The target was ribosome-binding factor A from Nitrospirota, a protein that helps the small ribosomal subunit mature. Its site comprised two helical stretches, a strand and an adjoining loop.

Target: MSFAVQEYKRTNRIGDQIKMEVADILTTKIRDPRIGFVTVTSVEVSDDLKHAKIFVTVQKDQDAKQAFMGLRKATGFVRAELSRRLQIRRVPEVAFLPDESTEKISHILDLLDRIEKEKR

Starting nanobody: QVQLQESGGGLVQAGGSLTLSCAVSGLTSNLKYMGWFRQAPGKEREFVAAIRLRRGSTYYTDSVKGRFTISRDNAKNTVFLQMNSLKPEDTAVYYCAAIFKFPNLVTGLKILAQYWGQGTQVTVSS

This is the structural model for those sequences.
């Protein structure tokens, strides 16, 4: 069994790079407190490299609607920052989307963070 | 960029042992947690074990406590899952996960980014 390993690895590598850069951009360049505590869970880059879907989970006890409003407001700035950071001719259009399929994973990670703070 | 590579999976008889490893390459300055998740056929991916890399604190799901041990080699950016007393219900694809944490103390934002390996199959025969 096989799949298109080279094409898959290229879009995965770009998606993984976008994930790290987006996390850094949101952390260091965005001042919108509505975003709060979020996890970038995956980035899907289209085969033609024109679109990037950035899947995000929001910590369960905060206002997800407000978080996505903040993320949506940041979209243009994030794309502009990606243009400066990625050495590609055309930066994909970006969209922040809720990742409901991994909500349990994000919840577990949040629990681990809380436990570590309590377990000194 | 960040890449996770699992190894050590295979077929083992019930009561046997396996050691999984996961090596992380690329930029790791914000890497805070690594862990193992598993997904059996027809089931959702479930948490198995995690380790906070800097302090070494470990956490396990109840069904593996006492049988599995997660450990790390920070010099090699590698984590291990020692699996002892394996049972058929441990059969799954095991995924390594890496969690990066980007806090902003000025704004209170906390951004996590998660990365997954490709998975390694563990099959426990009765």

Numbering is sequential along each chain, not by an antibody scheme. All structures were modelled, and binding effects were predicted from them rather than measured. Each trial edited the parent, the best binder so far, and edits were carried forward only where stated.

## Trial 1

Histidine went in place of Tyr33, arginine in place of Phe102 and phenylalanine in place of Tyr115. The originals touched, respectively, target Glu116; Met20, Ala23, Asp24 and Thr27; and Asp16, Lys19 and Met20. Predicted affinity was sharply lowered. No reliable pose emerged; losing aromatic packing or Tyr115's hydrogen bonds may have mattered.

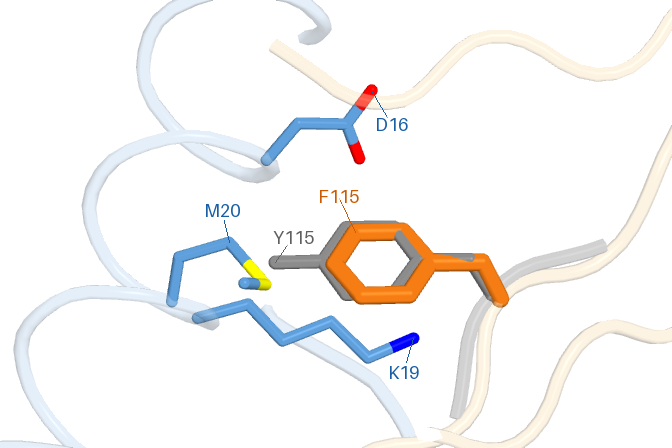
Phenylalanine (orange) in place of Tyr115 (gray), with target Asp16, Lys19 and Met20 (blue). These views use one predicted model apiece and draw its polar contacts as dashes; the text follows the consensus of the predictions, so the two can differ.

## Trial 2

In CDR3, Leu112 lay against target Phe37 and Thr39, and Ala113 against target Lys19. Lysine in place of Leu112 with leucine in place of Ala113 was predicted to roughly preserve affinity. Lysine formed salt bridges with target Asp110 and Asp113, and leucine packed more widely, but binder Tyr115 lost target Asp16, perhaps offsetting these gains.

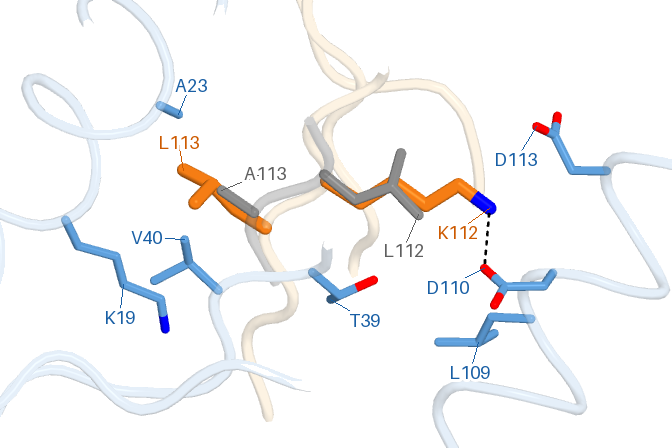
Lysine and leucine in place of Leu112 and Ala113, near target Lys19, Asp110 and Asp113.

## Trial 3

Serine went in place of Leu109, which touched target Ile35 and Gly36, and leucine in place of Gln114, which touched target Thr41. The better predicted binder was the variant, which became the parent. Serine hydrogen-bonded to the target Gly36 backbone, plausibly suiting that loop, while leucine kept glutamine's contacts. Neither edit was tested alone.

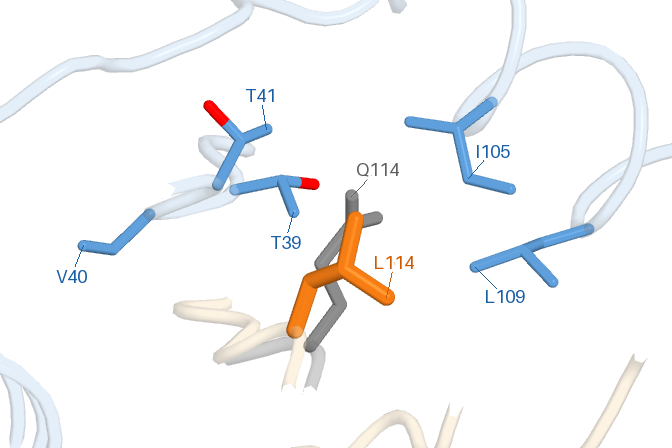
Leucine in place of Gln114, near target Val40 and Thr41.

## Trial 4

Alanine went in place of Val106, which touched target Arg31, and lysine in place of Leu112, beside target Phe37 and Thr39. The predicted effect was favorable, and both were kept. Alanine only grazed target Arg31; lysine retained backbone pairing with the strand and reached target Asp110 and Asp113. Complementary charge may have helped, though the same bridges brought no net gain in trial 2.

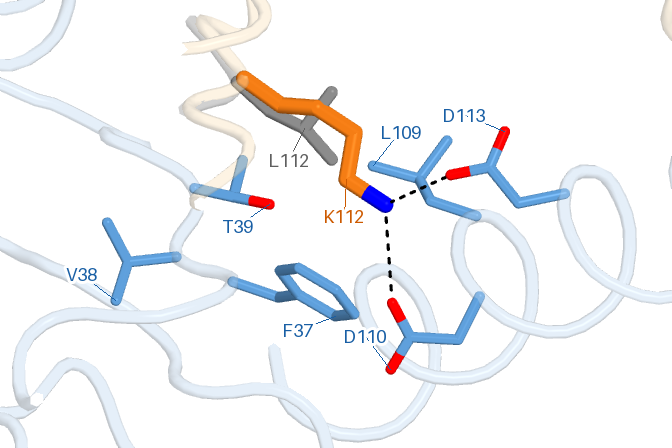
Lysine in place of Leu112, near target Thr39, Asp110 and Asp113.

## Trial 5

Arginine went in place of Ser57, which grazed target Glu116 and Lys119, and tyrosine in place of Phe102, which rested on target Met20, Ala23 and Thr27. Predicted binding worsened. Arginine gained no salt bridge, and both tyrosine and binder Phe100 lost target Met20, suggesting poorer hydrophobic packing.

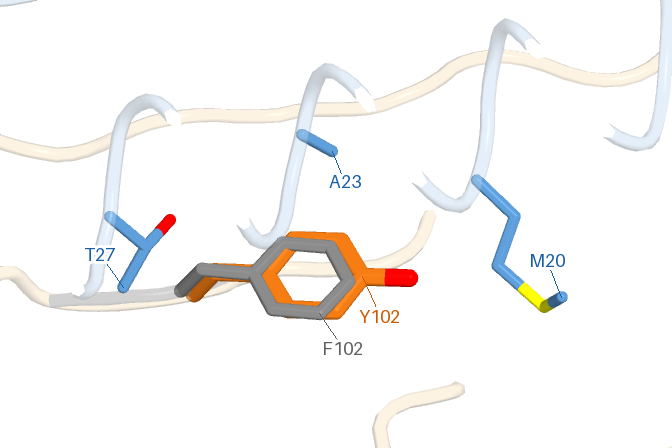
Tyrosine in place of Phe102, near target Met20, Ala23 and Thr27.

## Trial 6

Glycine went in place of Lys32, which lacked steady contact, and proline in place of Lys112, whose backbone paired with target Val38 and Val40. Predicted affinity fell steeply, and no dependable pose was found. Proline lacks an amide hydrogen and probably disrupted the pairing, besides removing the charge.

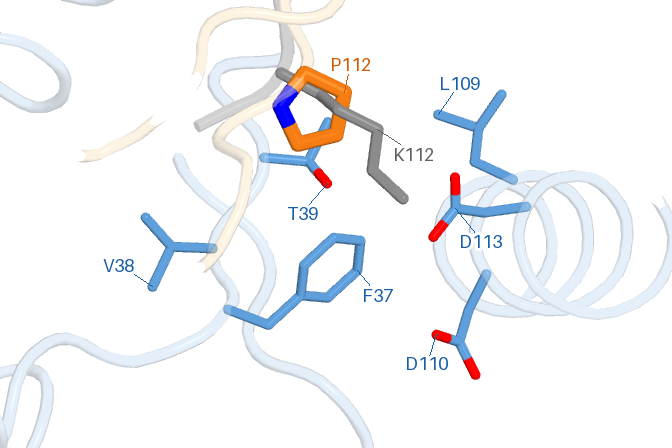
Proline in place of Lys112, near target Val38, Asp110 and Asp113.

## Trial 7

Binder Gly108 brushed target Phe37, while Ile111 nestled against target Ala23, Leu26 and Val38. Serine in place of Gly108 with leucine in place of Ile111 was predicted to reduce affinity greatly. The pose was uncertain; the loop may have needed glycine's flexibility or isoleucine's shape.

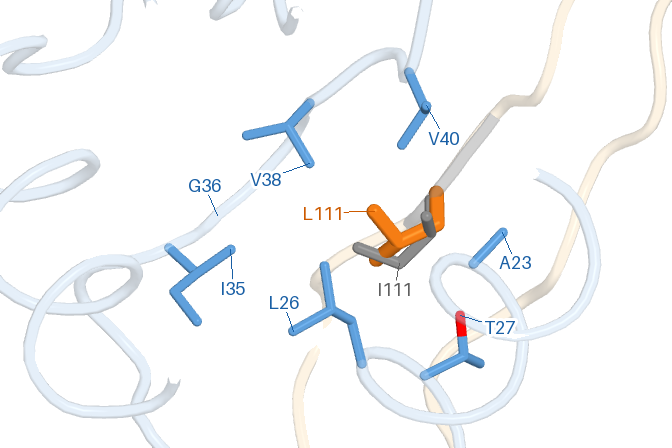
Leucine in place of Ile111, near target Ala23, Leu26 and Val38.

## Trial 8

Glutamine went in place of Ser57, a CDR2 residue grazing target Glu116 and Lys119. The better predicted binder was the parent. Glutamine only brushed Lys119, and binder Arg55 and Lys112 lost salt bridges to target Glu116 and Asp110, respectively. A longer side chain perhaps disturbed the fit.

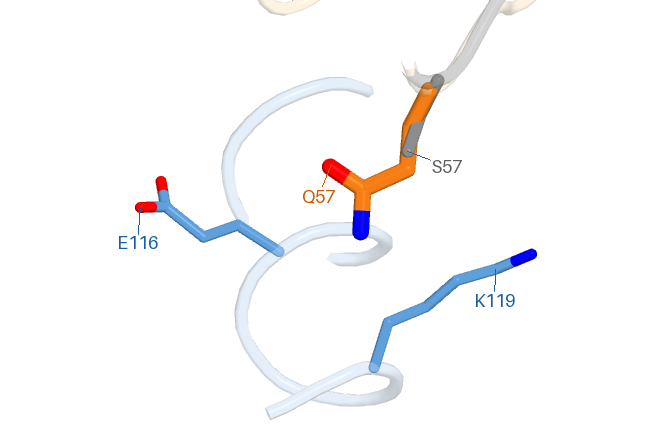
Glutamine in place of Ser57, near target Glu116 and Lys119.

## Trial 9

Isoleucine went in place of Phe100, which touched target Met20, and threonine in place of Ala113, which touched target Lys19. The predicted effect was detrimental. Isoleucine held no steady contact, threonine added none, and the binder lost its hydrogen bonds to target Gly36, suggesting a loosened CDR3.

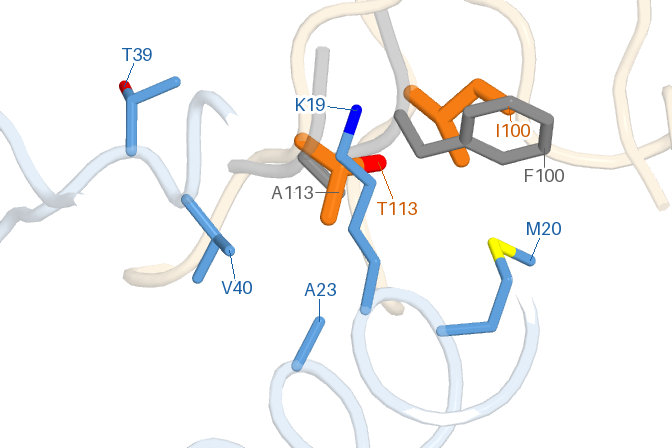
Threonine and isoleucine in place of Ala113 and Phe100, near target Lys19 and Met20.

## Trial 10

Glycine went in place of Lys101, salt-bridged to target Asp113, and histidine in place of Tyr115, which lay across target Asp16, Lys19 and Met20. Predicted binding worsened greatly. With no trustworthy pose, lost charge pairing and a smaller ring both remained possible causes.

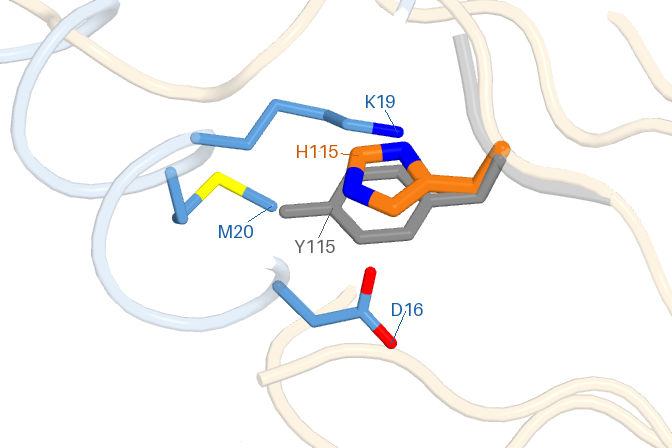
Histidine in place of Tyr115, overlaid on the parent's pose, near target Asp16, Lys19 and Met20.

## Trial 11

Arginine went in place of Lys32, glutamine in place of Pro103 and phenylalanine in place of Asn104. Lys32 had no steady partner, Pro103 grazed target Thr27, and Asn104 hydrogen-bonded to the backbone of target Leu26, Thr27 and Ile30. Predicted affinity was much lower, with no settled pose. Phenylalanine's side chain cannot make those bonds, one plausible cause.

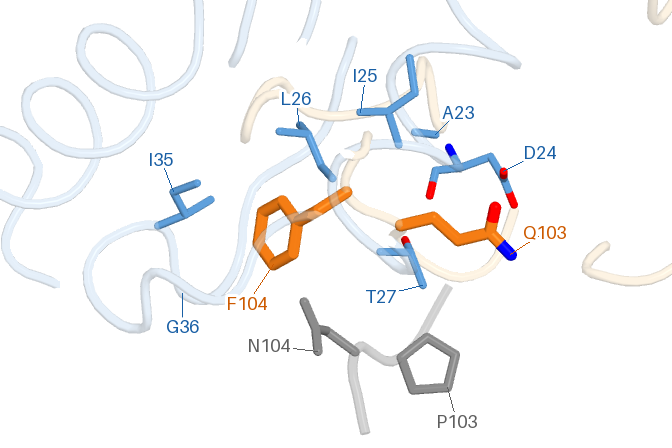
Phenylalanine and glutamine in place of Asn104 and Pro103, overlaid on the parent's pose, near target Leu26 and Thr27.

## Trial 12

Binder Tyr59 touched target Leu112 and Ile115 and hydrogen-bonded to Glu116; binder Asn104 held the target backbone. Phenylalanine in place of Tyr59 with tyrosine in place of Asn104 was predicted to reduce affinity sharply. Phenylalanine kept the packing, but tyrosine merely skimmed target Phe37. Both positions lost hydrogen bonds, the likely cost.

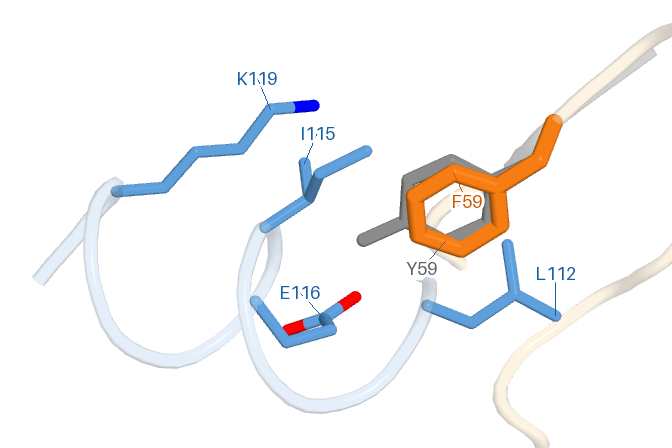
Phenylalanine in place of Tyr59, near target Leu112, Ile115 and Glu116.

## Trial 13

Leucine went in place of Ala113, which touched only target Lys19. The better predicted binder was the variant, which became the parent. Leucine also reached target Met20, Ala23 and Val40, probably filling hydrophobic space. Unlike in trial 2, no contacts were lost elsewhere.

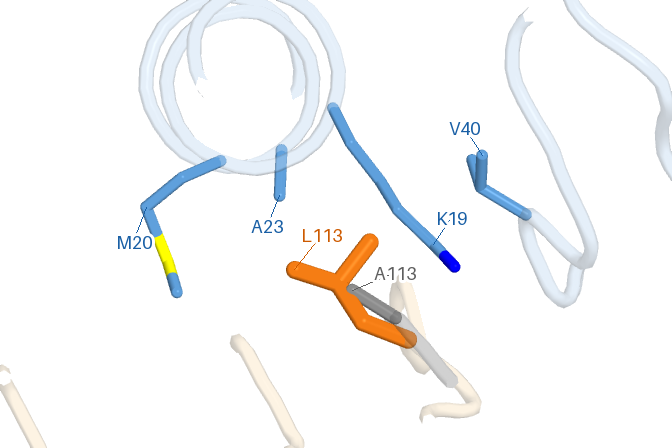
Leucine in place of Ala113, near target Lys19, Met20, Ala23 and Val40.

## Trial 14

Histidine went in place of Thr107, beside target Arg31 and Pro33, and phenylalanine in place of Ile111, against target Ala23, Leu26, Thr27 and Val38. The predicted effect was strongly detrimental. Histidine added a hydrogen bond, but phenylalanine traded target Ala23 for Ile35, and binder Phe100 and Phe102 lost target Met20. The added bulk may have displaced CDR3.

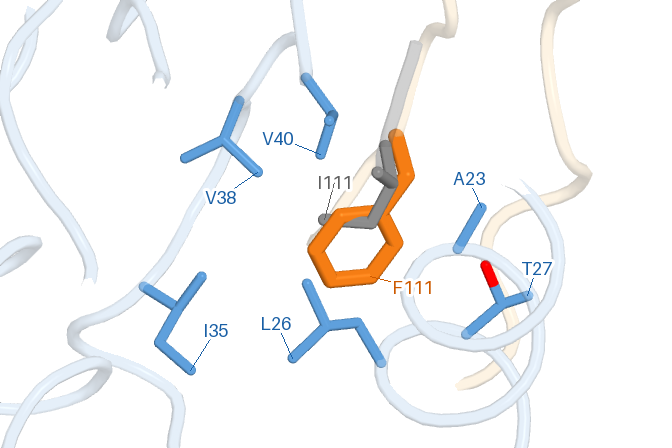
Phenylalanine in place of Ile111, near target Ala23, Leu26 and Ile35.

## Trial 15

Lysine went in place of Arg52, threonine in place of Asn104 and phenylalanine in place of Gly108. The originals respectively touched target Glu116, hydrogen-bonded to target Leu26 and Ile30, and grazed target Phe37. Predicted binding worsened greatly. Lysine kept its contact and phenylalanine reached target Arg31 and Pro33, but threonine lacked asparagine's hydrogen bonds, a likely contributor.

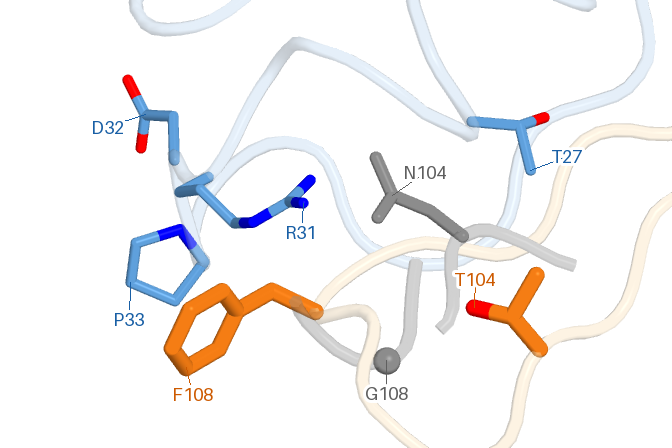
Threonine and phenylalanine in place of Asn104 and Gly108, with the parent overlaid on the new pose, near target Thr27, Arg31 and Pro33.

## Trial 16

Arginine went in place of Asn30, leucine in place of Tyr33 and glycine in place of Lys110. Asn30 lacked steady contact, Tyr33 touched target Leu112, Asp113 and Glu116, and Lys110 paired with target Gly36 and Val38 near target Lys117. Predicted affinity was raised, and all three were kept. Arginine found no steady partner, leucine met target Leu109, and glycine retained backbone bonding to target Val38. Relief of charge repulsion may have helped, though no edit was isolated.

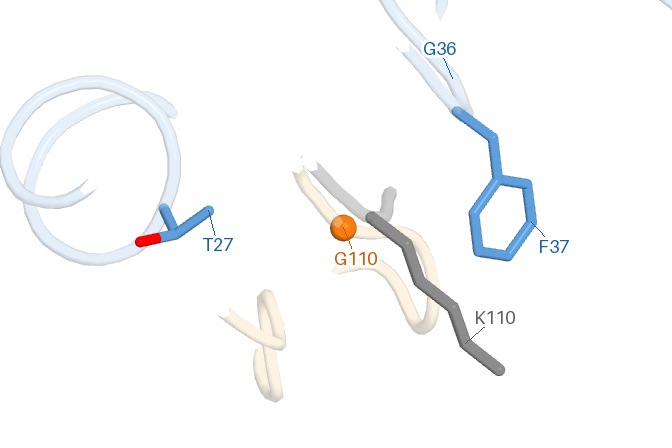
Glycine in place of Lys110, near target Gly36 and Phe37.

## Best design

The best design came from trial 16 and was predicted to bind far better than the start. It carried Arg30, Leu33, Ala106, Ser109, Gly110, Lys112, Leu113 and Leu114.

Final nanobody: QVQLQESGGGLVQAGGSLTLSCAVSGLTSRLKLMGWFRQAPGKEREFVAAIRLRRGSTYYTDSVKGRFTISRDNAKNTVFLQMNSLKPEDTAVYYCAAIFKFPNLATGSGIKLLYWGQGTQVTVSS

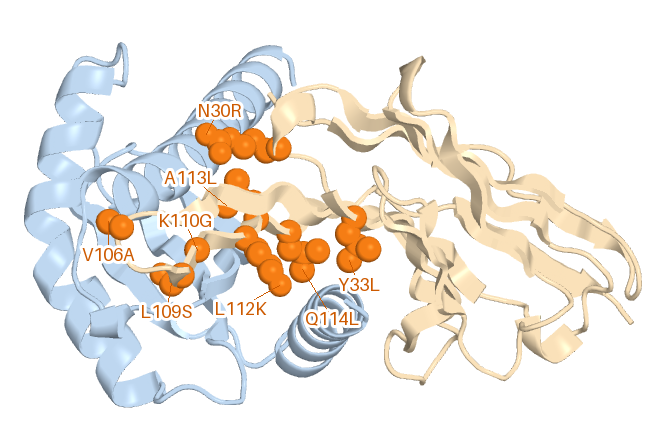
The final complex, target pale blue and binder pale orange, with changed side chains as orange spheres.

## What the predictions favored

The predictions favored a CDR3 whose backbone, at binder positions 110, 112 and 114, paired with target Val38 and Val40. Around it they favored aliphatic Ile111 and Leu113 between helix and strand, aromatic Phe102 and Tyr115 on that helix, Asn104 for hydrogen bonds to target backbone, and Lys112 facing target Asp110 and Asp113. Small residues suited binder positions 57, 109 and 110.

They disfavored proline at binder position 112, longer side chains at 57, and replacing Phe102, Asn104, Gly108, Ile111 or Tyr115. Only leucine at 113 and glutamine at 57 were tested alone; the other preferences were inferred from combined edits.